A helical phenylalanine near the C-terminus of the target, a helix-turn-helix transcriptional regulator, lies against CDR1 and CDR2 of the starting binder, a 116-residue nanobody. All structures and effects on binding described here come from computation, not experiment.

Target sequence: MIAVNKLKGKIAEQGMNMTTFAKSIDLDYSSLYRRLEGQVSFTVSDVKKITKVLHLENEDIVNIFFAKEIA

Starting nanobody: QVQLQESGGGLVQAGGSLRLSCVASGRTVSDLIMVWFRQAPGKERKFVAAIALTVTHYAESVKGRFTISRDNAKNTVHLQMNSLKPEDTAVYYCHSSEFGFRGEYWGKGTQVTVSS

This is the structural model for those sequences.
């Protein structure tokens, strides 16, 4: 499970809603939703696109995508 | 399914170095979050170092002494351990997971013993 609220905060900072964000990373809304709910894992490609679109720093990537592993 | 096999543990004097390896099969290490944990006798398992994408992250107690790296050609992750201390004595475990905390796998561990 990722830090969904932290990811949503970054999306809002870029002025996007979830539908626009999903399109920006080449997903439809339902595909994004399944990943947010933990039904499907984000791929490396997904995370790279998210990083580019949201301008994430390394700290952001850690805190959103693998904070549990390092806790 | 991911299978992980650690190697490179052993006995070393304080100040010495060891290089641990974790060979993965079933998945490509560049697609995963790869982590080293360690567990000292009677203690909880603790995070040591992680590598995912181009990001590395270290426990404060090992920063500057340990380096995690990936050899994609051999599907292997390494932990270079320098300036070893007796408190580094533990079983070191290789761990893998996917982005979103799904599909975690553990190796059997390799013993590292640092004598004073």
């Amino acid at each position: 499970m990722i830090a969904v609220n932290k990811l949503k905060g970054k999306i809002a900072e870029q002025g996007m809603n979830m539908t626009t964000f999903a399109k920006s990373i080449d997903l439809d809304y339902s595909s994004l939703y399944r990943r947010l709910e933990g039904q499907v894992s984000f791929t490396v490609s997904d995370v790279k696109k998210i990083t580019k679109v949201l301008h994430l720093e390394n700290e952001d990537i850690v805190n959103i995508f693998f904070a549990k592993e390092i806790a | 399914q991911v299978q992980l096999q650690e190697s490179g543990g052993g006995l070393v004097q304080a100040g010495g170095s060891l290089r641990l390896s974790c060979v993965a099969s079933g998945r490509t290490v560049s697609d995963l979050i790869m982590v080293w944990f360690r567990q000292a006798p009677g203690k909880e398992r603790k995070f040591v170092a992680a590598i995912a994408l181009t990001v590395t992250h270290y426990a404060e107690s090992v920063k500057g002494r340990f380096t995690i790296s990936r050899d994609n050609a051999k599907n292997t992750v390494h932990l270079q351990m320098n300036s070893l201390k007796p408190e580094d004595t533990a079983v070191y475990y290789c761990h893998s997971s996917e982005f979103g905390f799904r599909g975690e796998y553990w190796g059997k561990g390799t013993q590292v013993t640092v004598s004073s």

Numbering is sequential along each chain and follows no antibody scheme. That phenylalanine, target F66, belongs to a helical surface that includes V44, V47, F65, E69 and I70, while the nanobody's CDR3 also reaches the loop from G38 to T43. Every substitution is in the binder, and each variant is compared with the baseline, the best design up to that point.

For predicted binding, F99→D/F101→L is very harmful. In the baseline, binder F99 rests against target F42, V47 and F65 and shares a backbone hydrogen bond with F42, while F101 meets target K68 and E69. The variant cannot be placed reliably. A charge among those nonpolar residues is a plausible cause, although the substitutions are not separated.

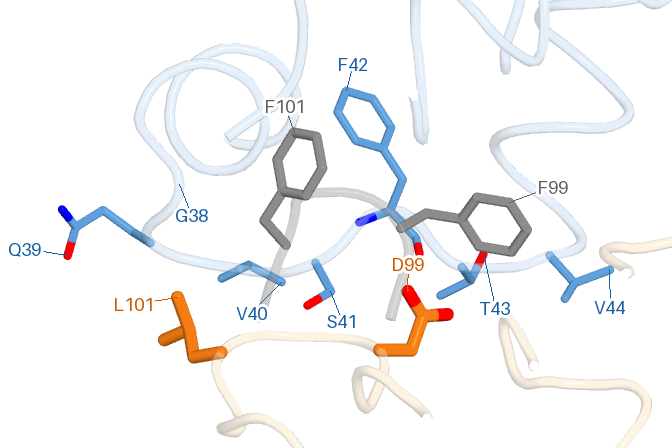
F99→D/F101→L is laid onto the earlier pose beside target G38 to V44, with old side chains gray, new ones orange and target residues blue. The close-ups each come from a single predicted structure, whose polar contacts are dashed; only those that persist from model to model count as bonds in the text.

The A50→F/G100→I pair severely compromises modelled affinity. Binder A50 has no stable contact beforehand, and G100 forms a backbone hydrogen bond with target M1. No dependable pose emerges, perhaps because one or both larger side chains lack room.

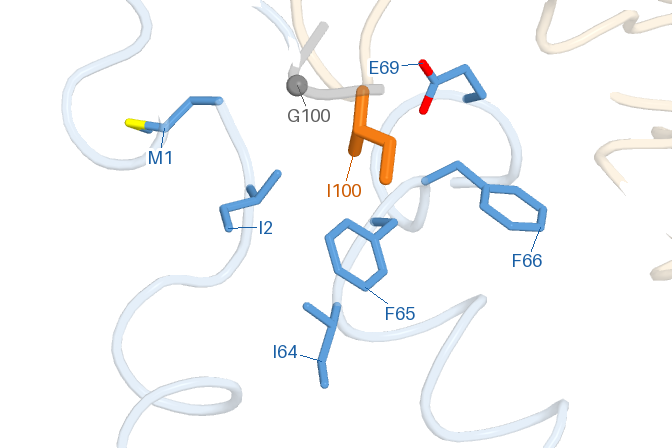
G100→I is overlaid on the earlier pose near target M1, I2, F65 and F66.

For F101→V, the computed call is binding essentially unchanged from the baseline. The valine gives up target K68 and E69 and only grazes M1, G38, Q39 and S41, and binder R102 loses its packing against target G38. The ring at 101 thus appears dispensable, but the starting design remains the baseline.

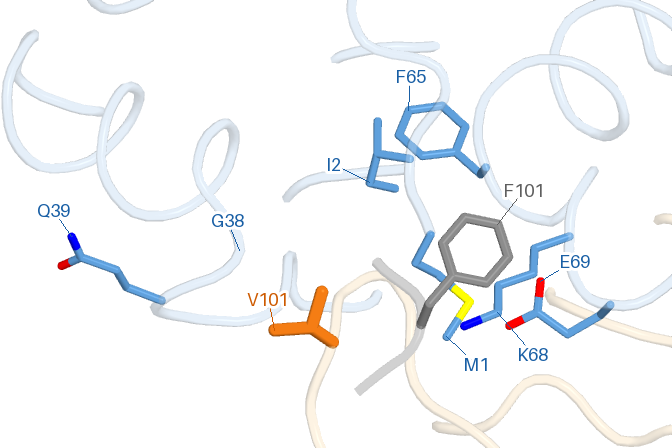
F101→V is shown with target M1, G38, Q39, K68 and E69.

With I33→L/F101→Q, predicted binding improves. L33 keeps the isoleucine's contacts with target F66 and E69, while Q101 leaves K68 and E69 for M1. Binder E104 gains a salt bridge to target K68, and binder F37 and H57 reach target E69 and F66, respectively. Removing the ring may free the lysine to pair, though neither substitution can be credited alone. Both are carried forward.

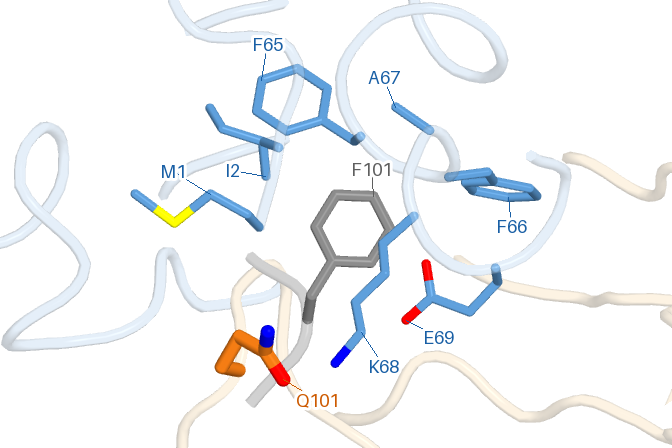
F101→Q is shown with target M1, F66, K68 and E69.

In the modelled complex, the T54→D variant binds more favorably than the baseline. Neither threonine nor aspartate holds a lasting contact from this CDR2 position, so the contacts do not explain the gain. D54 joins the baseline.

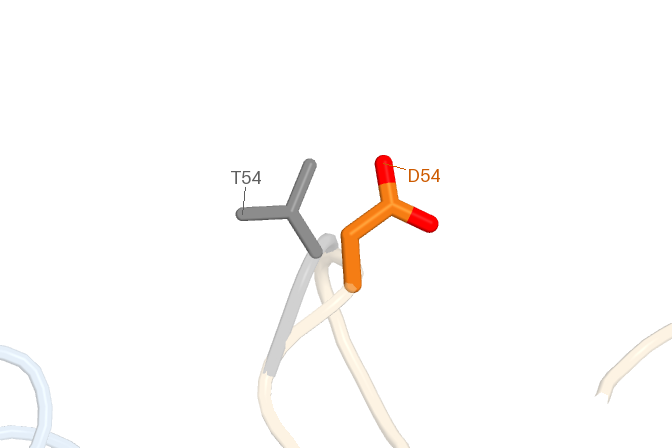
T54→D is shown with no target residue near enough to draw.

F99→V/Q101→V is expected to weaken binding greatly. Binder F99 by now touches target F42, T43, V44, V47, F65 and F66, and Q101 touches M1, whereas the variant finds no reliable pose. Since valine at 101 is tolerated in the starting design, suspicion falls on the loss of the F99 ring.

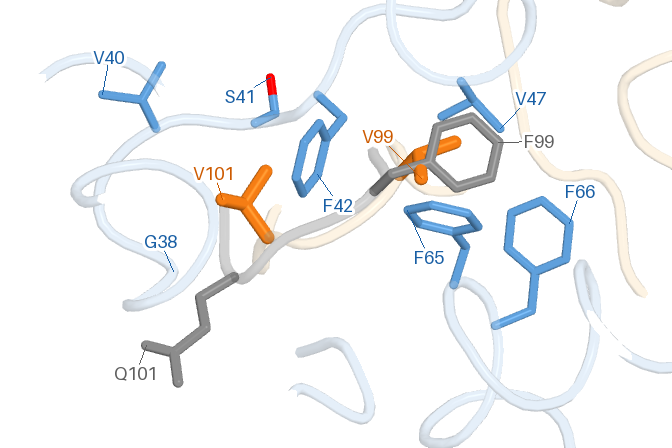
F99→V/Q101→V is shown with target S41, F42, V47, F65 and F66.

For computed binding, H57→F/F99→V is strongly detrimental. F57 adds target I61 to the histidine's V62, F66 and I70, but V99 loses T43 and the backbone bond to F42. The binder shifts, making new contacts that include a salt bridge from its D54 to target K48, while its V35 and F37 leave target E69 and its A50 leaves F66. Valine may be too short to hold CDR3 in register, though F57 could also contribute.

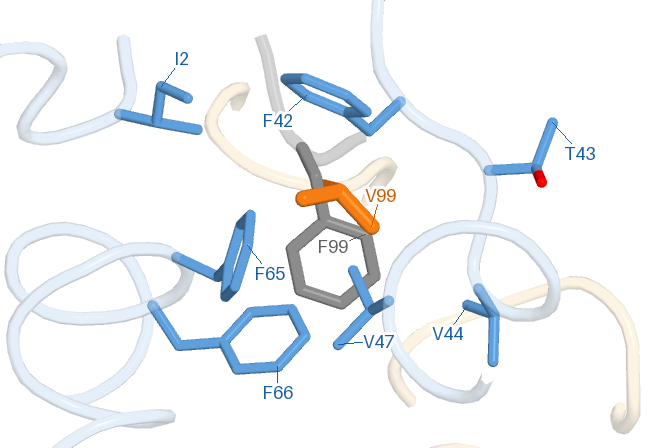
F99→V is shown among target F42, V44, V47, F65 and F66.

The L53→M substitution spares predicted affinity. Methionine covers target V44, V47 and K48 as leucine does, suggesting that either aliphatic chain suits this patch. The bond from binder G100 to target M1 disappears at no evident cost. The baseline keeps L53.

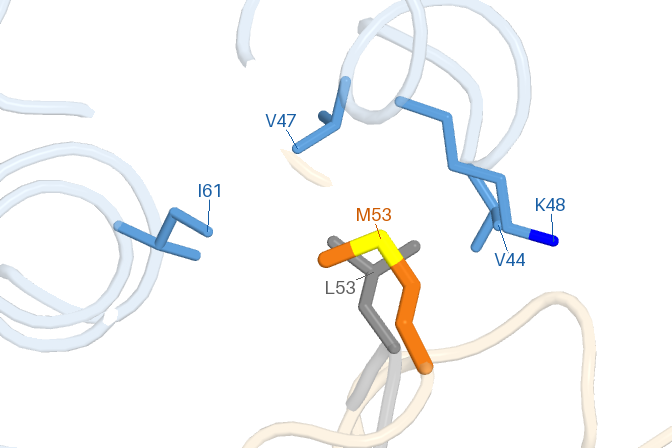
L53→M is shown with target V44, V47, K48 and I61.

For S30→Q/F99→Y, the prediction is binding far weaker than the baseline's. Binder position 30 only brushes target V44 with either residue. Y99 keeps the backbone bond to target F42 but loses T43 and F66, and the bond from G100 to target M1 again goes. The likelier culprit is the tyrosine hydroxyl, which would be costly to bury in a snug nonpolar pocket.

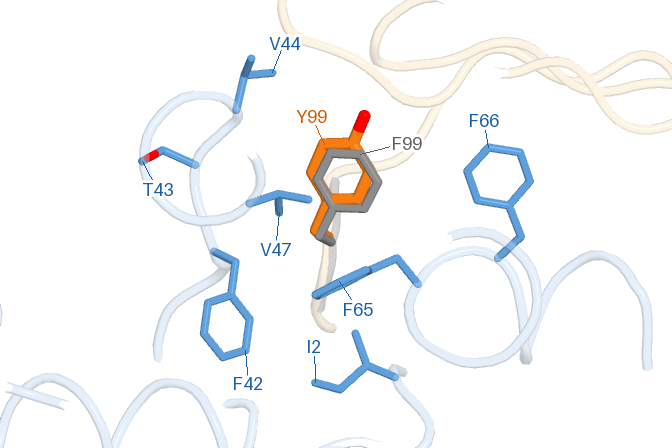
F99→Y is shown among target F42, T43, V47, F65 and F66.

With L53→Q/F99→L, modelled binding worsens sharply. Binder L53 and F99 both lie against target V44 and V47 in the baseline, and the variant has no trustworthy placement. Added polarity at 53, the missing ring at 99, or both may undo this hydrophobic cluster.

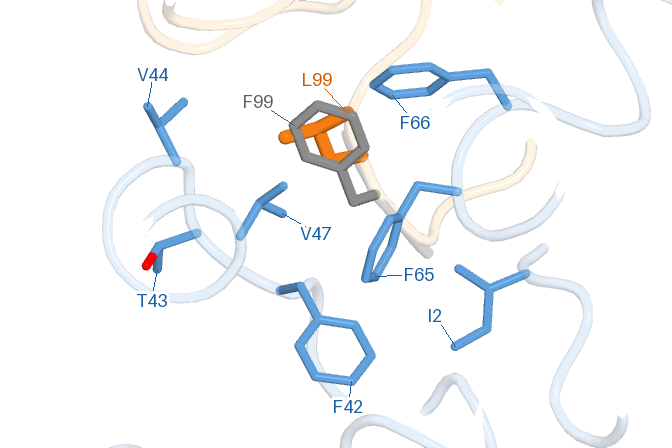
F99→L is shown with target F42, V44, V47, F65 and F66.

In the computed complex, the L33→F/T56→I variant binds much less favorably than the baseline. F33 retains target F66 but loses E69, I56 lacks the threonine's faint contact with target V62, and binder V55 parts from target N58. The ring at 33 may be too bulky beside F66, but its effect is not isolated.

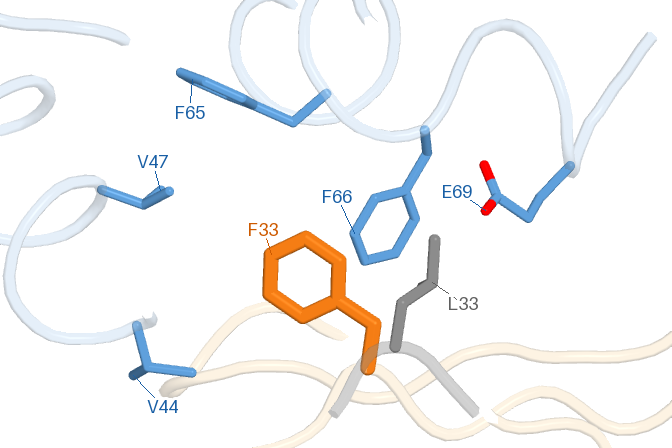
L33→F is shown with target V44, F65, F66 and E69.

F99→G is expected to weaken binding drastically. Glycine removes the whole side chain that sits among target F42, V47, F65 and F66, and no credible pose remains. Because glycine could still form the backbone bond, this lone substitution points to the side chain as an anchor.

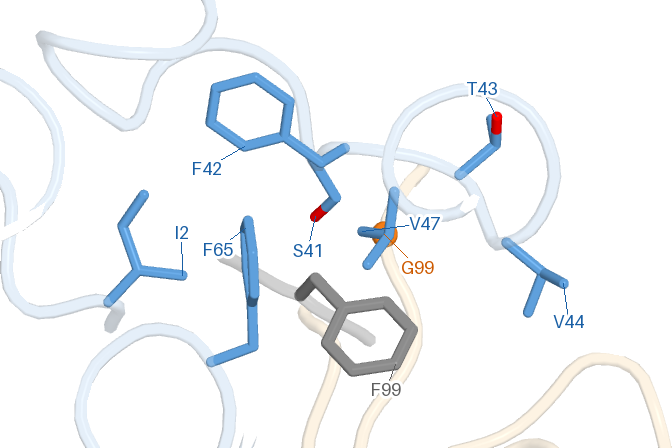
F99→G is laid onto the earlier pose with target F42, T43, V44, V47 and F65.

For predicted binding, S97→Y is highly damaging. Tyrosine preserves the serine's hydrogen bond to target E69 and adds packing against K68 and E69, but binder L33 loses target E69 and Q101 loses M1. The large ring seems to gain its contacts by crowding its neighbors.

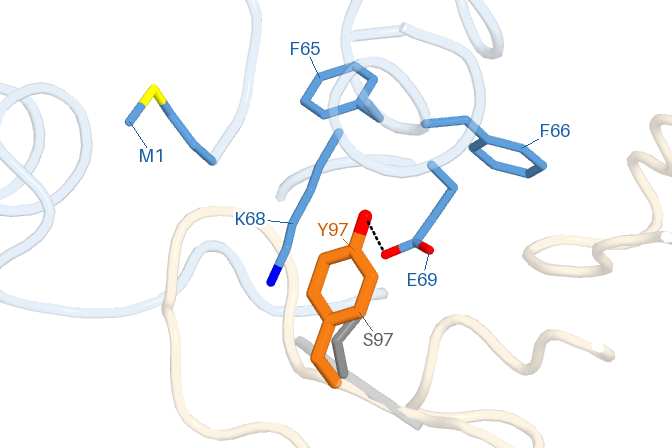
S97→Y is shown with target M1, F66, K68 and E69.

The A52→W/V55→S pair heavily compromises computed affinity. W52 extends beyond the alanine's contact with target F66 to I61 and V62, while S55 keeps N58 but loses I61 and F66. The pose moves, taking binder A50 and H57 off target F66 and V35 off E69. Tryptophan may act as a wedge, and serine offers less nonpolar surface than valine.

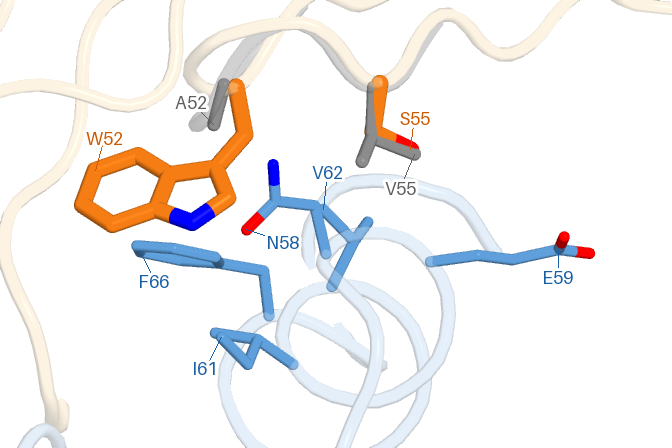
A52→W/V55→S is shown near target N58, I61, V62 and F66, with the old binder laid onto the new pose.

For Q101→G/G103→E, the computed call is improved binding. Position 101 trades its contact with target M1 for a hydrogen bond from its backbone to S41, binder E98 gains target T43, and G100 releases M1. Position 103 has no persistent contact before or after. Glycine's flexibility may let CDR3 settle against the target loop, though a contribution from E103 cannot be excluded. Both enter the baseline.

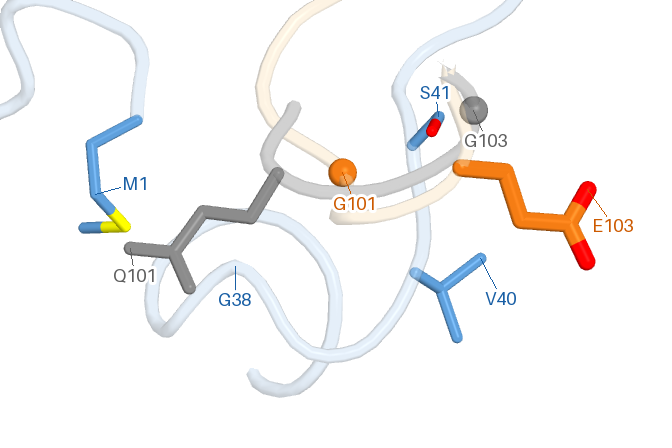
Q101→G/G103→E is shown with target M1, G38, V40 and S41.

With T56→W, predicted binding holds. Tryptophan, like threonine, merely skims target V62, although binder V55 regains target I61. The position probably faces mostly away from the interface, and T56 is retained.

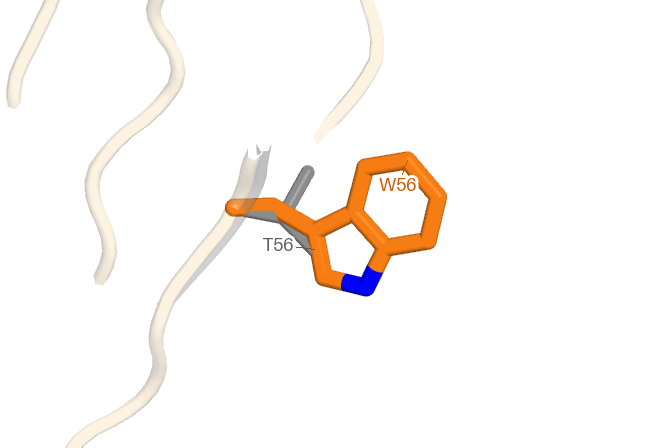
T56→W is shown with no target residue within drawing range.

The best design overall carries I33→L/T54→D/F101→G/G103→E relative to the start. Its interface is modelled with confidence, and it is predicted to bind far better than the starting nanobody.

Final nanobody: QVQLQESGGGLVQAGGSLRLSCVASGRTVSDLLMVWFRQAPGKERKFVAAIALDVTHYAESVKGRFTISRDNAKNTVHLQMNSLKPEDTAVYYCHSSEFGGREEYWGKGTQVTVSS

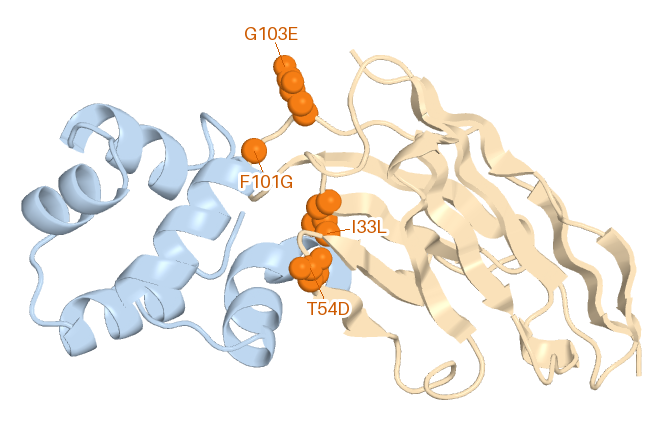
The whole final complex is shown with the target pale blue, the binder pale orange and the side chains that differ from the start as orange spheres.

The predictions favor, above all, phenylalanine at binder position 99, seated among target F42, V44, V47, F65 and F66 with its backbone bonded to F42. Every variant that replaces it fares far worse, even with tyrosine, although only glycine is tested alone. Around it, the favored design covers the target helices with small or medium nonpolar side chains: L33, A50, A52 and V55 against target F66, and leucine at 53, where methionine also serves, against V44, V47 and K48. Binder F47 and H57 cover target I70.

At the polar edge, the models favor a small hydrogen-bonding residue at 97 for target E69 and retain E104 opposite K68. Position 101 needs no ring, and does best as glycine in combination with E103. Aspartate at 54 helps for reasons the contacts leave open. The changes to avoid are replacing F99, placing a large ring at 97 and, on the weaker evidence of paired substitutions, adding bulk at 33, 50, 52 or 100 or polarity at 53 or 55.